# Designing a minibinder against the sporulation protein SsgA

The target was SsgA, a sporulation protein from Actinomycetota; the sequence used may be one domain of it. SsgA-like proteins are known for their role in sporulation-linked cell division in Streptomyces. Every structure and every binding outcome described here was computed, and none was measured.

The site posed a mixed chemical problem. One part was a greasy helical surface built from the target's Leu123, Val126, Val127, Leu130 and Leu131, with Phe33 and Leu121 nearby. Another was a strand, Ile46 to Gly51, which offered backbone hydrogen bonds as well as the broad face of Trp48. Acidic residues (Asp31, Glu36, Glu65, Glu117 and Asp124) were scattered around both. A binder therefore had to bury nonpolar side chains while placing suitable partners near the acids.

Target sequence: MSVIDDVDLRLVVPGDEGVQLTATLRFEASDPFAVEATFRAGAESISWVLGRDLLADGLHGDCGEGDVRVWPTVDRGRHVVMLQLSSPDGSALLAADATGLDAFLRRTYEAVPLGFEGDHLDLDSVVAKLLT

The starting binder was a 71-residue minibinder. In its model, strand 1 and helix 1 covered the greasy surface, and the loop around residues 54 to 58 lay along the target strand.

Starting binder sequence: GKVKLSEVRKARLGIEFASDESLERIQSMLRKKLEKKVDLEEIEIRFSVERRPLPDKKGIIFFINIELIPR

Structure prediction before any mutation:
Amino acid sequence: MSVIDDVDLRLVVPGDEGVQLTATLRFEASDPFAVEATFRAGAESISWVLGRDLLADGLHGDCGEGDVRVWPTVDRGRHVVMLQLSSPDGSALLAADATGLDAFLRRTYEAVPLGFEGDHLDLDSVVAKLLT
Amino acid sequence: GKVKLSEVRKARLGIEFASDESLERIQSMLRKKLEKKVDLEEIEIRFSVERRPLPDKKGIIFFINIELIPR
């Protein structure tokens, strides 16, 4: 079971209008804690694995885990979710459309409800492997 | 009937992005399923967690390692 959607976002550049981007968000029920975000810039792309619950919490308040900080704000009269992504190569600040992100996450929670993620990990197959 | 073992058995479950709470919940679910199938007087169930970077994207995979060890 896959949920895939595109979300509009802007790369924030100090003193500049920034760069308009699209991220492809992918959720697989078999990996139910994660959202894969693929950011495309021309012919290049980079993928980040982000926490589903972290993104959902970031719609409503400031939160973070590891190299990722997420918080809601208003940018240019629009509701956005800010993503600050840090790596050894530097950090990026992105303003994601909040309505699009919220719609994507709602679809993921319809597919795999909060608290039911373990039911999608095929734990019986793991048990079977241990006993054969 | 419950399974008997004469050697160590191992399995691994990989999970991208997990919290301490979710890791504990998954371990508890696995333990409960295993307890229905093995005799804890004869077999020790051991869990460990390790982290690895993902090879082709930014992120971490968590491995829950499970061992069944005859006592």

## 1. E16R

Versus the parent sequence, here the starting design, E16R was predicted to bind better. Residue 16 sat in the loop after strand 1. Glu16 had packed on the target's Asp31 and Val49, and its backbone hydrogen-bonded to Asp31, but its negative charge lay close to that aspartate. Arg16 kept the packing and formed a salt bridge with Asp31. Replacing repulsion with attraction probably explained the gain. E16R was carried forward.

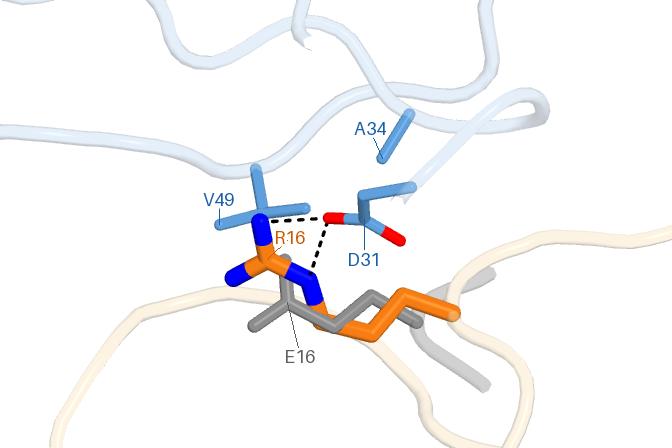
E16R beside target residues Asp31, Ala34 and Val49, with the old side chain in gray, the new one in orange and the target's residues in blue. Here and below, any dashes link polar atoms that lie close in one sampled model; the text follows the consensus of the predictions, so the two can differ.

## 2. K57M

For the K57M mutant, the predicted binding affinity held steady. Lys57, in the loop facing the target strand, had packed on Glu36 and Val49 and formed a salt bridge with Glu36. Met57 lost the charge pair but still packed on both residues and added Ser47. The extra nonpolar contact may have offset the missing salt bridge. The parent sequence was kept.

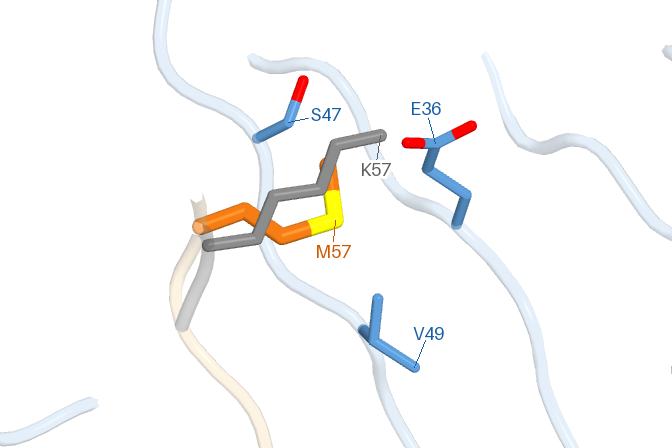
K57M beside target residues Glu36, Ser47 and Val49.

## 3. R9W/K57N

Our model estimated that R9W/K57N did not change binding. In strand 1, the Arg9 side chain had hydrogen-bonded to the backbone of the target's Leu130 and Thr132 while packing on Leu130. Trp9 gave up those hydrogen bonds and packed on Leu130 and Leu131. In the loop, Asn57 lost the salt bridge with Glu36, packed on Trp48 and paired with Val49 backbone to backbone, while Lys58 lost its own pairing there. Nonpolar packing by Trp9 may have made up for the lost polar contacts. The parent sequence stayed in place.

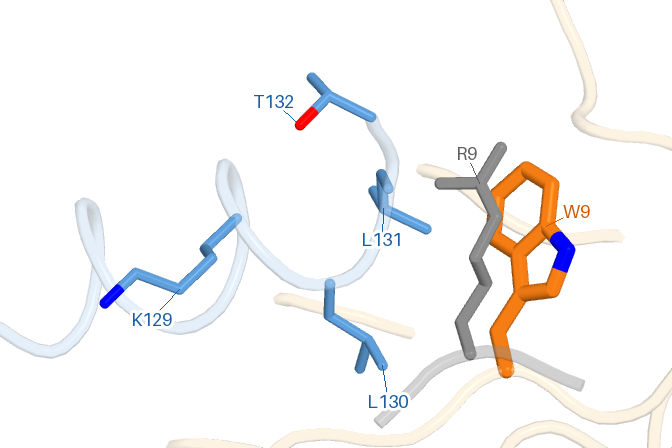
R9W beside target residues Lys129, Leu130, Leu131 and Thr132.

## 4. I15M/F17Y/S22Y

As a result of I15M/F17Y/S22Y, predicted affinity decreased. Ile15, in strand 1, had packed on the target's Phe33 and Leu121; Met15 kept only Phe33. In the next loop, Tyr17 lost Phe17's packing on Glu65 but gained contacts with Phe33 and Val49, including a side-chain hydrogen bond to the Val49 backbone. On helix 1, Tyr22 kept Ser22's contact with Phe33 and added Glu117. The contacts did not show which mutation was costly, and the trio was not carried forward.

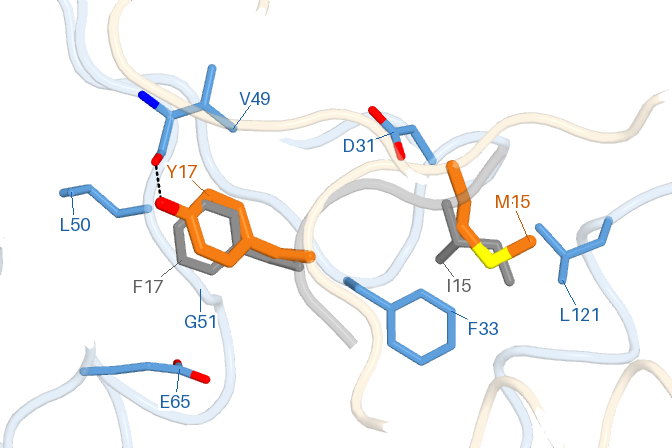
F17Y and I15M beside target residues Asp31, Phe33, Val49, Leu50, Gly51, Glu65 and Leu121.

## 5. R9G/I26L

Summary for R9G/I26L: a neutral change, by prediction. Gly9 had no side chain with which to replace Arg9's hydrogen bonds to the backbone of Leu130 and Thr132, and it made only slight contact with Leu130. On helix 1, Leu26 kept Ile26's packing on the target's Phe33 and Leu121, as expected for nonpolar side chains of equal size. Together with the R9W/K57N result, this suggested that the Arg9 hydrogen bonds contributed little. The parent sequence was unchanged.

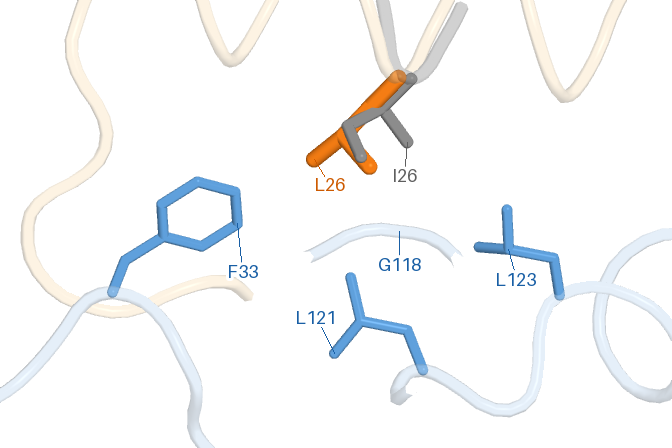
I26L beside target residues Phe33, Gly118, Leu121 and Leu123.

## 6. A11H/R51K

Versus the parent sequence, A11H/R51K was predicted to bind equally well. Ala11, in strand 1, had packed on the target's Leu130; the larger His11 reached Val126 and Lys129 too. In strand 2, Arg51 had made only marginal contact with Gly66, and Lys51 made no steady contact. The broader reach of His11 brought no predicted benefit, perhaps because its ring is partly polar and the surface there is mostly greasy. Neither mutation was carried forward.

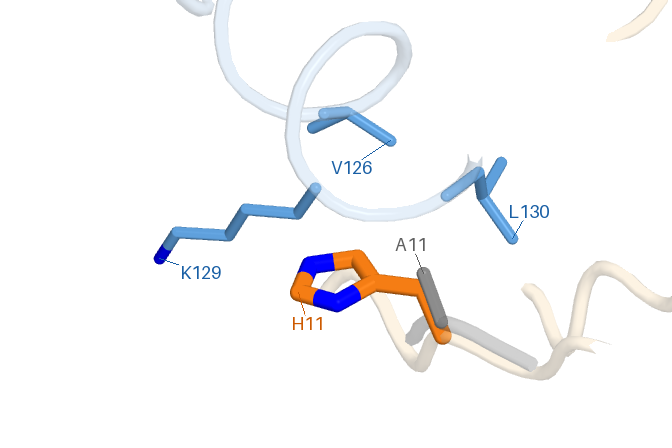
A11H beside target residues Val126, Lys129 and Leu130.

## 7. K58L

For the K58L mutant, the predicted affinity was again level with the parent. In the loop along the target strand, Lys58 had packed on Trp48 and paired with Val49 through backbone hydrogen bonding. Leu58 lost that pairing but packed on Trp48, Leu50 and the target's Val68. Nearby, Lys57 lost its salt bridge with Glu36. Greater nonpolar contact may have balanced these polar losses. K58L was not adopted.

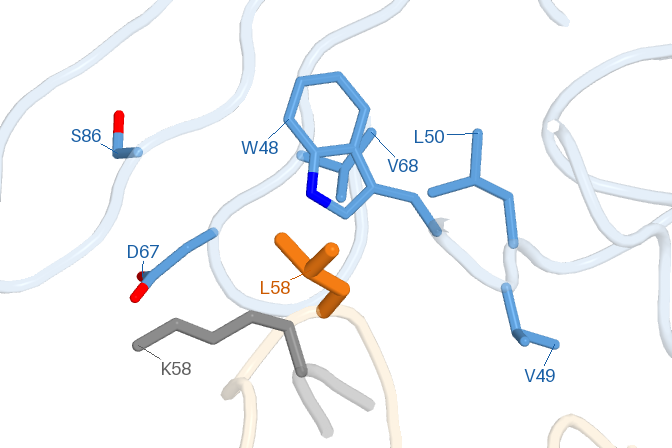
K58L beside target residues Trp48, Val49, Leu50, Asp67, Val68 and Ser86, with the old binder laid onto the new pose.

## 8. I15L/K58R

Our model estimated that I15L/K58R boosted binding. Leu15 kept Ile15's packing on the target's Phe33 and Leu121. In the loop, Arg58 retained Lys58's contact with Trp48 and the backbone pairing with Val49, and it also packed on Ile46. Binder Ile60 gained contact with Glu65, although Lys57 lost its salt bridge with Glu36. The longer Arg58 side chain may have helped, but the mutations were not tested separately. Both were carried forward.

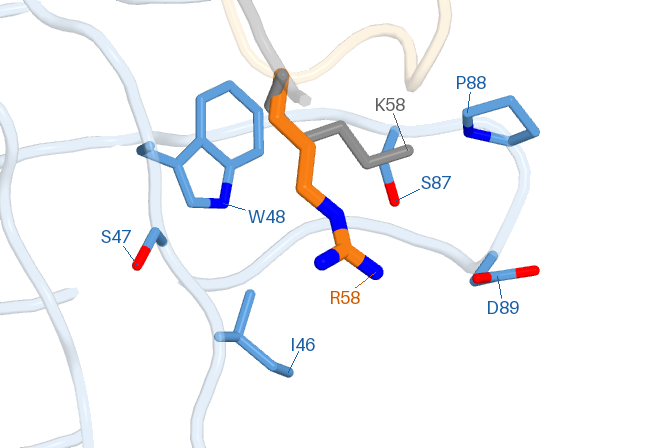
K58R beside target residues Ile46, Ser47, Trp48, Ser87, Pro88 and Asp89.

## 9. A11V/R51Y

As a result of A11V/R51Y, predicted affinity fell sharply. Val11 kept Ala11's packing on the target's Leu130 and added Lys129. In strand 2, Arg51 formed a salt bridge with Glu65 in the parent model; Tyr51 lost it and made no steady contact. Binder Ile60 also left Glu65. Losing the positive charge near Glu65 may have contributed, but the pair could not be separated. The parent sequence was retained.

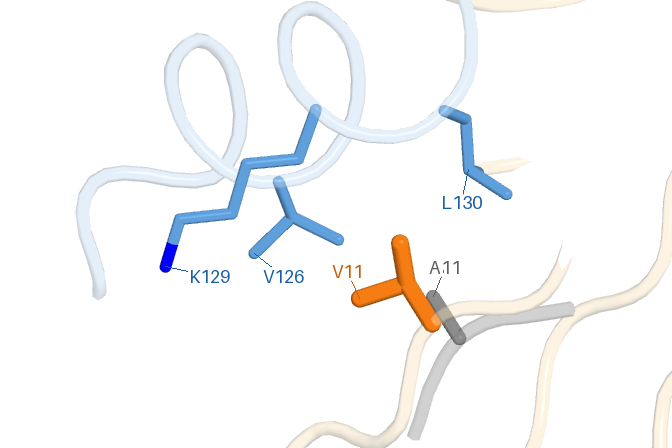
A11V beside target residues Val126, Lys129 and Leu130.

## 10. R58Q

Summary for R58Q: a neutral change in predicted binding. Gln58 kept the loop's packing on Trp48 and its backbone pairing with Val49, and it added pairing with Ser47, but it lost Arg58's contact with Ile46. Elsewhere, Lys57 regained its salt bridge with Glu36 while Arg51 lost the one with Glu65. Because the uncharged Gln58 did as well, a positive charge at this position seemed unnecessary. R58Q was not carried forward.

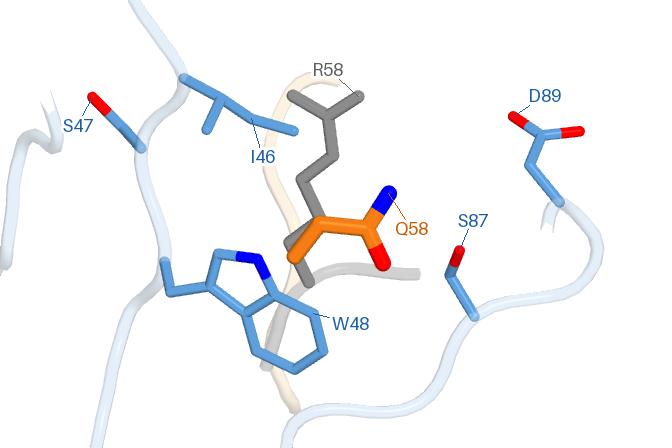
R58Q beside target residues Ile46, Ser47, Trp48, Ser87 and Asp89.

## 11. R51S

Versus the parent sequence, R51S was predicted to bind worse. This single mutation in strand 2 replaced Arg51, which had a salt bridge with the target's Glu65, with a short, neutral Ser51 that made no steady contact. Arg58 also lost Ile46, and binder Ile60 lost Glu65, while Lys57 regained its salt bridge with Glu36. The missing positive charge was a plausible cause, though not a certain one: R58Q had lost the same Arg51 salt bridge at no predicted cost. Arg51 stayed.

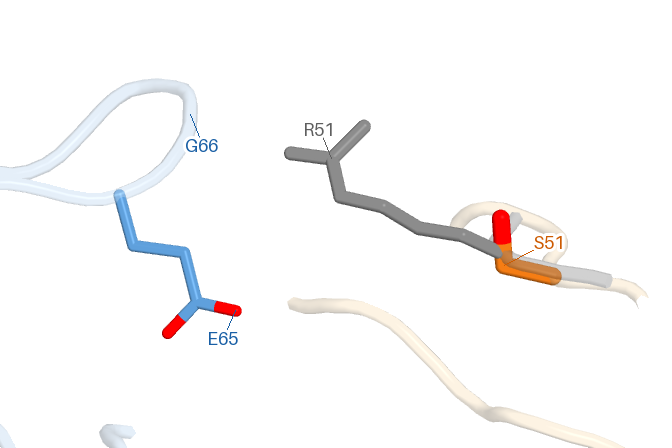
R51S beside target residues Glu65 and Gly66.

## 12. L30K/I66R

For the L30K/I66R mutant, the predicted affinity declined steeply. On helix 1, Leu30 had packed on the target's Leu123 and Val126; in strand 3, Ile66 had packed on Leu130. With Lys30 and Arg66 in their places, the model no longer settled on a trustworthy arrangement, so no new contacts could be read from it. Putting positive charges against a greasy surface was the likely problem, although the share of each mutation remained unknown. Both were dropped.

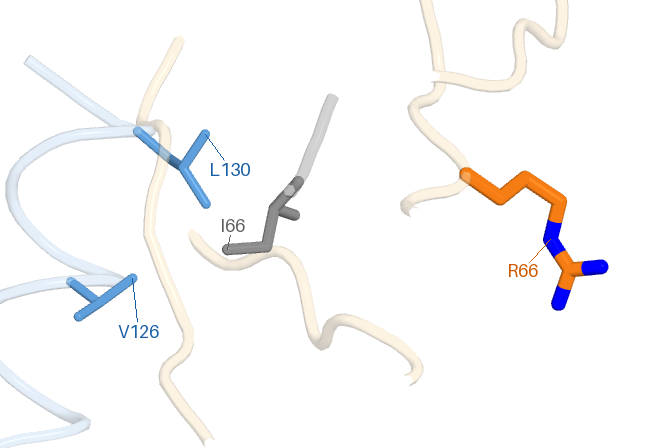
I66R beside target residues Val126 and Leu130, with the mutant laid onto the earlier design's pose.

## 13. L13F/G59I/L68F

Our model estimated that L13F/G59I/L68F greatly diminished binding. In strand 1, Phe13 kept Leu13's packing on the target's Val126 and added Leu121 and Leu123. In the loop, Ile59 packed on Val49, which Gly59 had only grazed. In strand 3, Phe68 kept Leu68's contact with Leu130 and added Leu131. Yet binder Leu54 lost Val49, and Arg58 lost Ile46. The added bulk may have disturbed the fit, but the local contacts alone did not explain so large a drop. The parent sequence was kept.

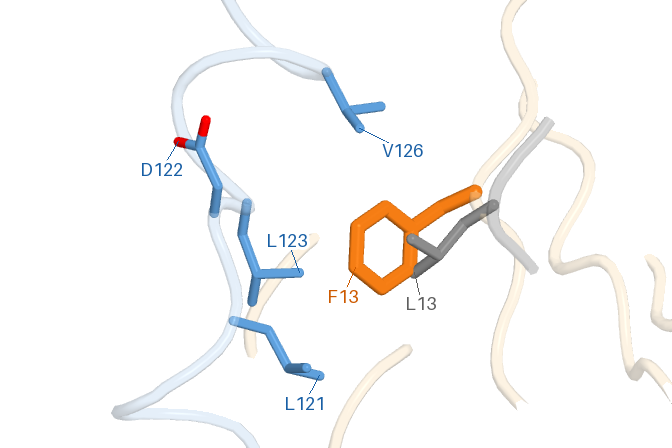
L13F beside target residues Leu121, Asp122, Leu123 and Val126.

## 14. K10G/R16N

As a result of K10G/R16N, predicted affinity decreased. Residue 10, in strand 1, made only slight contact with the target's Leu130 before and after. In the loop, Arg16 had formed a salt bridge with Asp31 and packed on Val49; Asn16 kept the packing but had only a hydrogen bond to Asp31. Exchanging a charge pair for a neutral contact probably weakened this spot, though K10G could not be excluded as a contributor. Arg16 was retained.

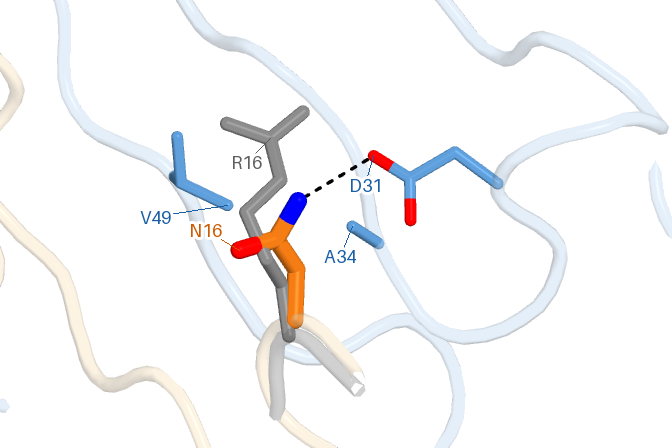
R16N beside target residues Asp31, Ala34 and Val49.

## 15. M29V/R51S/I60N

Summary for M29V/R51S/I60N: a large predicted setback. On helix 1, the shorter Val29 kept Met29's packing on the target's Leu123 but lost Gly118. In strand 2, Ser51 again lost the salt bridge with Glu65. In strand 3, Asn60 lost Ile60's packing on the same glutamate. R51S alone had already been predicted to weaken binding, so it probably accounted for part of the drop; the rest could not be divided between M29V and I60N. None was carried forward.

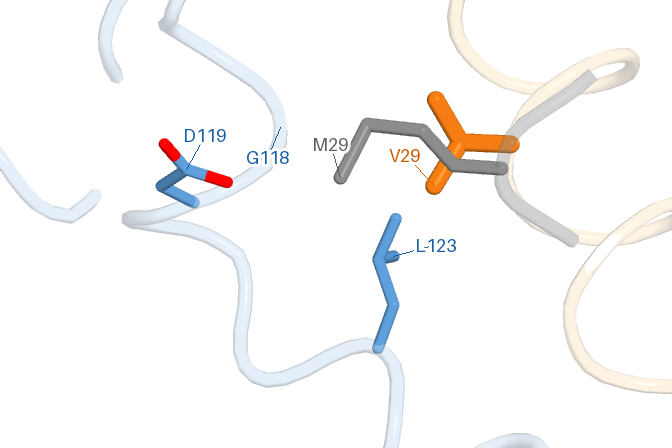
M29V beside target residues Gly118, Asp119 and Leu123.

## 16. L15I/F17G/R58F

Versus the parent sequence, L15I/F17G/R58F was predicted to bind better. Ile15 kept Leu15's contact with the target's Phe33 but lost Leu121. In the loop, Gly17 merely brushed the strand residues on which Phe17 had packed. Phe58 kept Arg58's contacts with Ile46 and Trp48, added Ser87, and paired with the backbone of both Ser47 and Val49. Arg16 now bridged to Glu36 as well as Asp31. An aromatic ring near Trp48 may have outweighed the loss of Phe17, but the mutations were not isolated. All were carried forward.

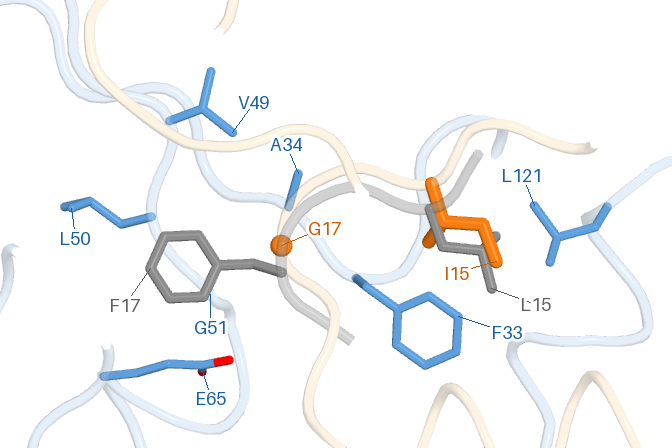
F17G and L15I beside target residues Phe33, Ala34, Val49, Leu50, Gly51, Glu65 and Leu121.

## 17. I15V/K33F/I66M

For the I15V/K33F/I66M mutant, the predicted affinity declined. Val15 kept Ile15's packing on the target's Phe33. On helix 1, Phe33 of the binder kept Lys33's packing on Leu123 and Val127 but could not replace its salt bridge with Asp124. In strand 3, Met66 kept Leu130 and added Val126, while binder Leu30 lost Val126. The lost charge pair was a reasonable suspect, though not an isolated one. The parent sequence was unchanged.

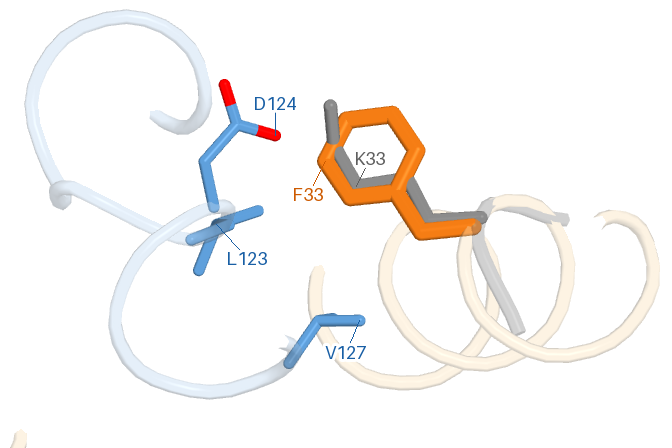
K33F beside target residues Leu123, Asp124 and Val127.

## 18. K37R/F58D/F62Y

Our model estimated that K37R/F58D/F62Y did not change binding. On helix 1, Arg37 kept Lys37's packing on the target's Leu131. In the loop, Asp58 kept the backbone pairing with Ser47 and Val49 and the contact with Trp48, but lost Phe58's packing on Ile46 and Ser87. In strand 3, Tyr62 gained a hydrogen bond to Glu65, which Phe62 had only skimmed. That new bond may have compensated for the lost packing. The mutations were not carried forward.

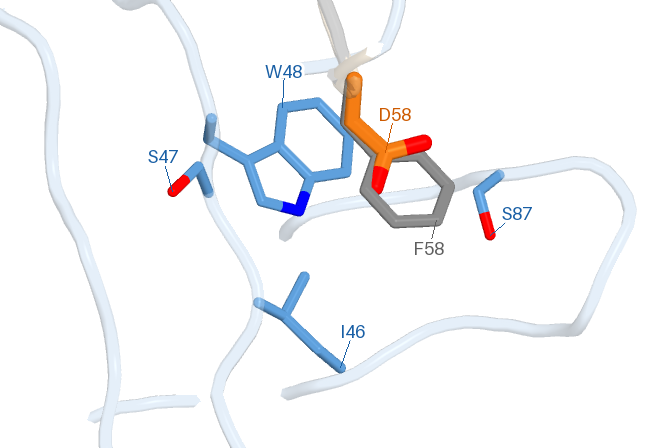
F58D beside target residues Ile46, Ser47, Trp48 and Ser87.

## 19. R51K

As a result of R51K, predicted affinity held. In the current parent model, Arg51 in strand 2 no longer made a steady contact with the target, and neither did Lys51. With the positive charge preserved and no contact to lose, a level result was unsurprising. Arg51 was kept.

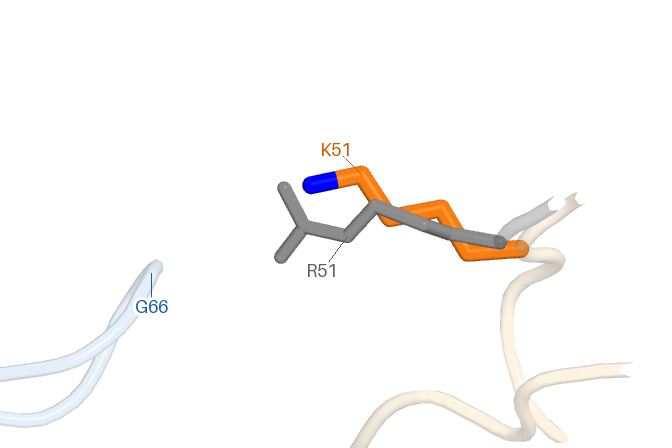
R51K beside target residue Gly66.

## The final design

The best predicted design was the parent sequence reached with L15I/F17G/R58F. Relative to the start it carried E16R, F17G and K58F, with residue 15 back to its original isoleucine. It was predicted to bind far better than the starting design, and its modelled interface was confident.

Final binder sequence: GKVKLSEVRKARLGIRGASDESLERIQSMLRKKLEKKVDLEEIEIRFSVERRPLPDKFGIIFFINIELIPR

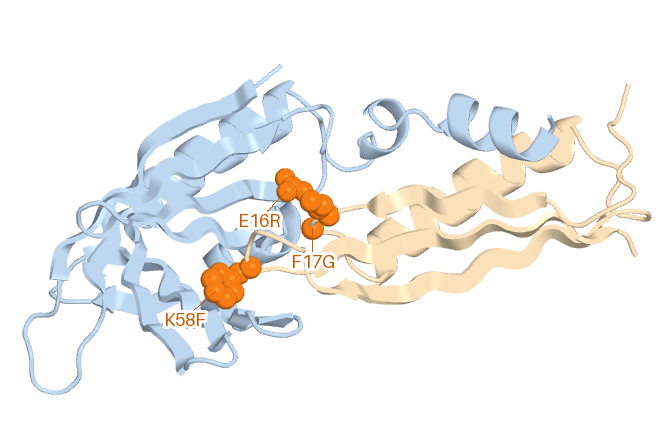
The whole final complex, with the target in pale blue, the binder in pale orange and the side chains that differ from the start shown as orange spheres.

## What this target wanted from a binder

The predictions favored a nonpolar core against the target's helical surface. Leu13, Leu30, Leu34, Ile66 and Leu68 of the binder covered Val126, Val127, Leu130 and Leu123, while Ile15 and Ile26 packed on Phe33. Charges at positions 30 and 66 together were predicted to be very damaging, and so was a set of larger side chains that included positions 13 and 68. Greasy was therefore not enough; size probably mattered too.

Around that core, the predictions favored positive charge facing the target's acids. Arg16 was the clearest case, since E16R was tested alone and opposed Asp31. Lys33, opposite Asp124, was worth keeping, though its replacement was tested only in company. At position 51, Arg and Lys looked interchangeable, whereas Ser alone was predicted to weaken binding. Not every charge pair mattered: Lys57 could lose its salt bridge with Glu36 without a predicted penalty, and the hydrogen bonds of Arg9 also seemed dispensable.

Position 58 was forgiving. Phe58 belonged to the best predicted design, but quite different side chains held level in their own backgrounds, perhaps because packing on Trp48 persisted throughout. Position 17 did not need an aromatic residue, as Gly17 was part of a predicted improvement. The advice the predictions favored was to protect the greasy core, match the acids with positive charge, avoid negative charge beside Asp31, and treat lessons from combined mutations as provisional until each is tested alone.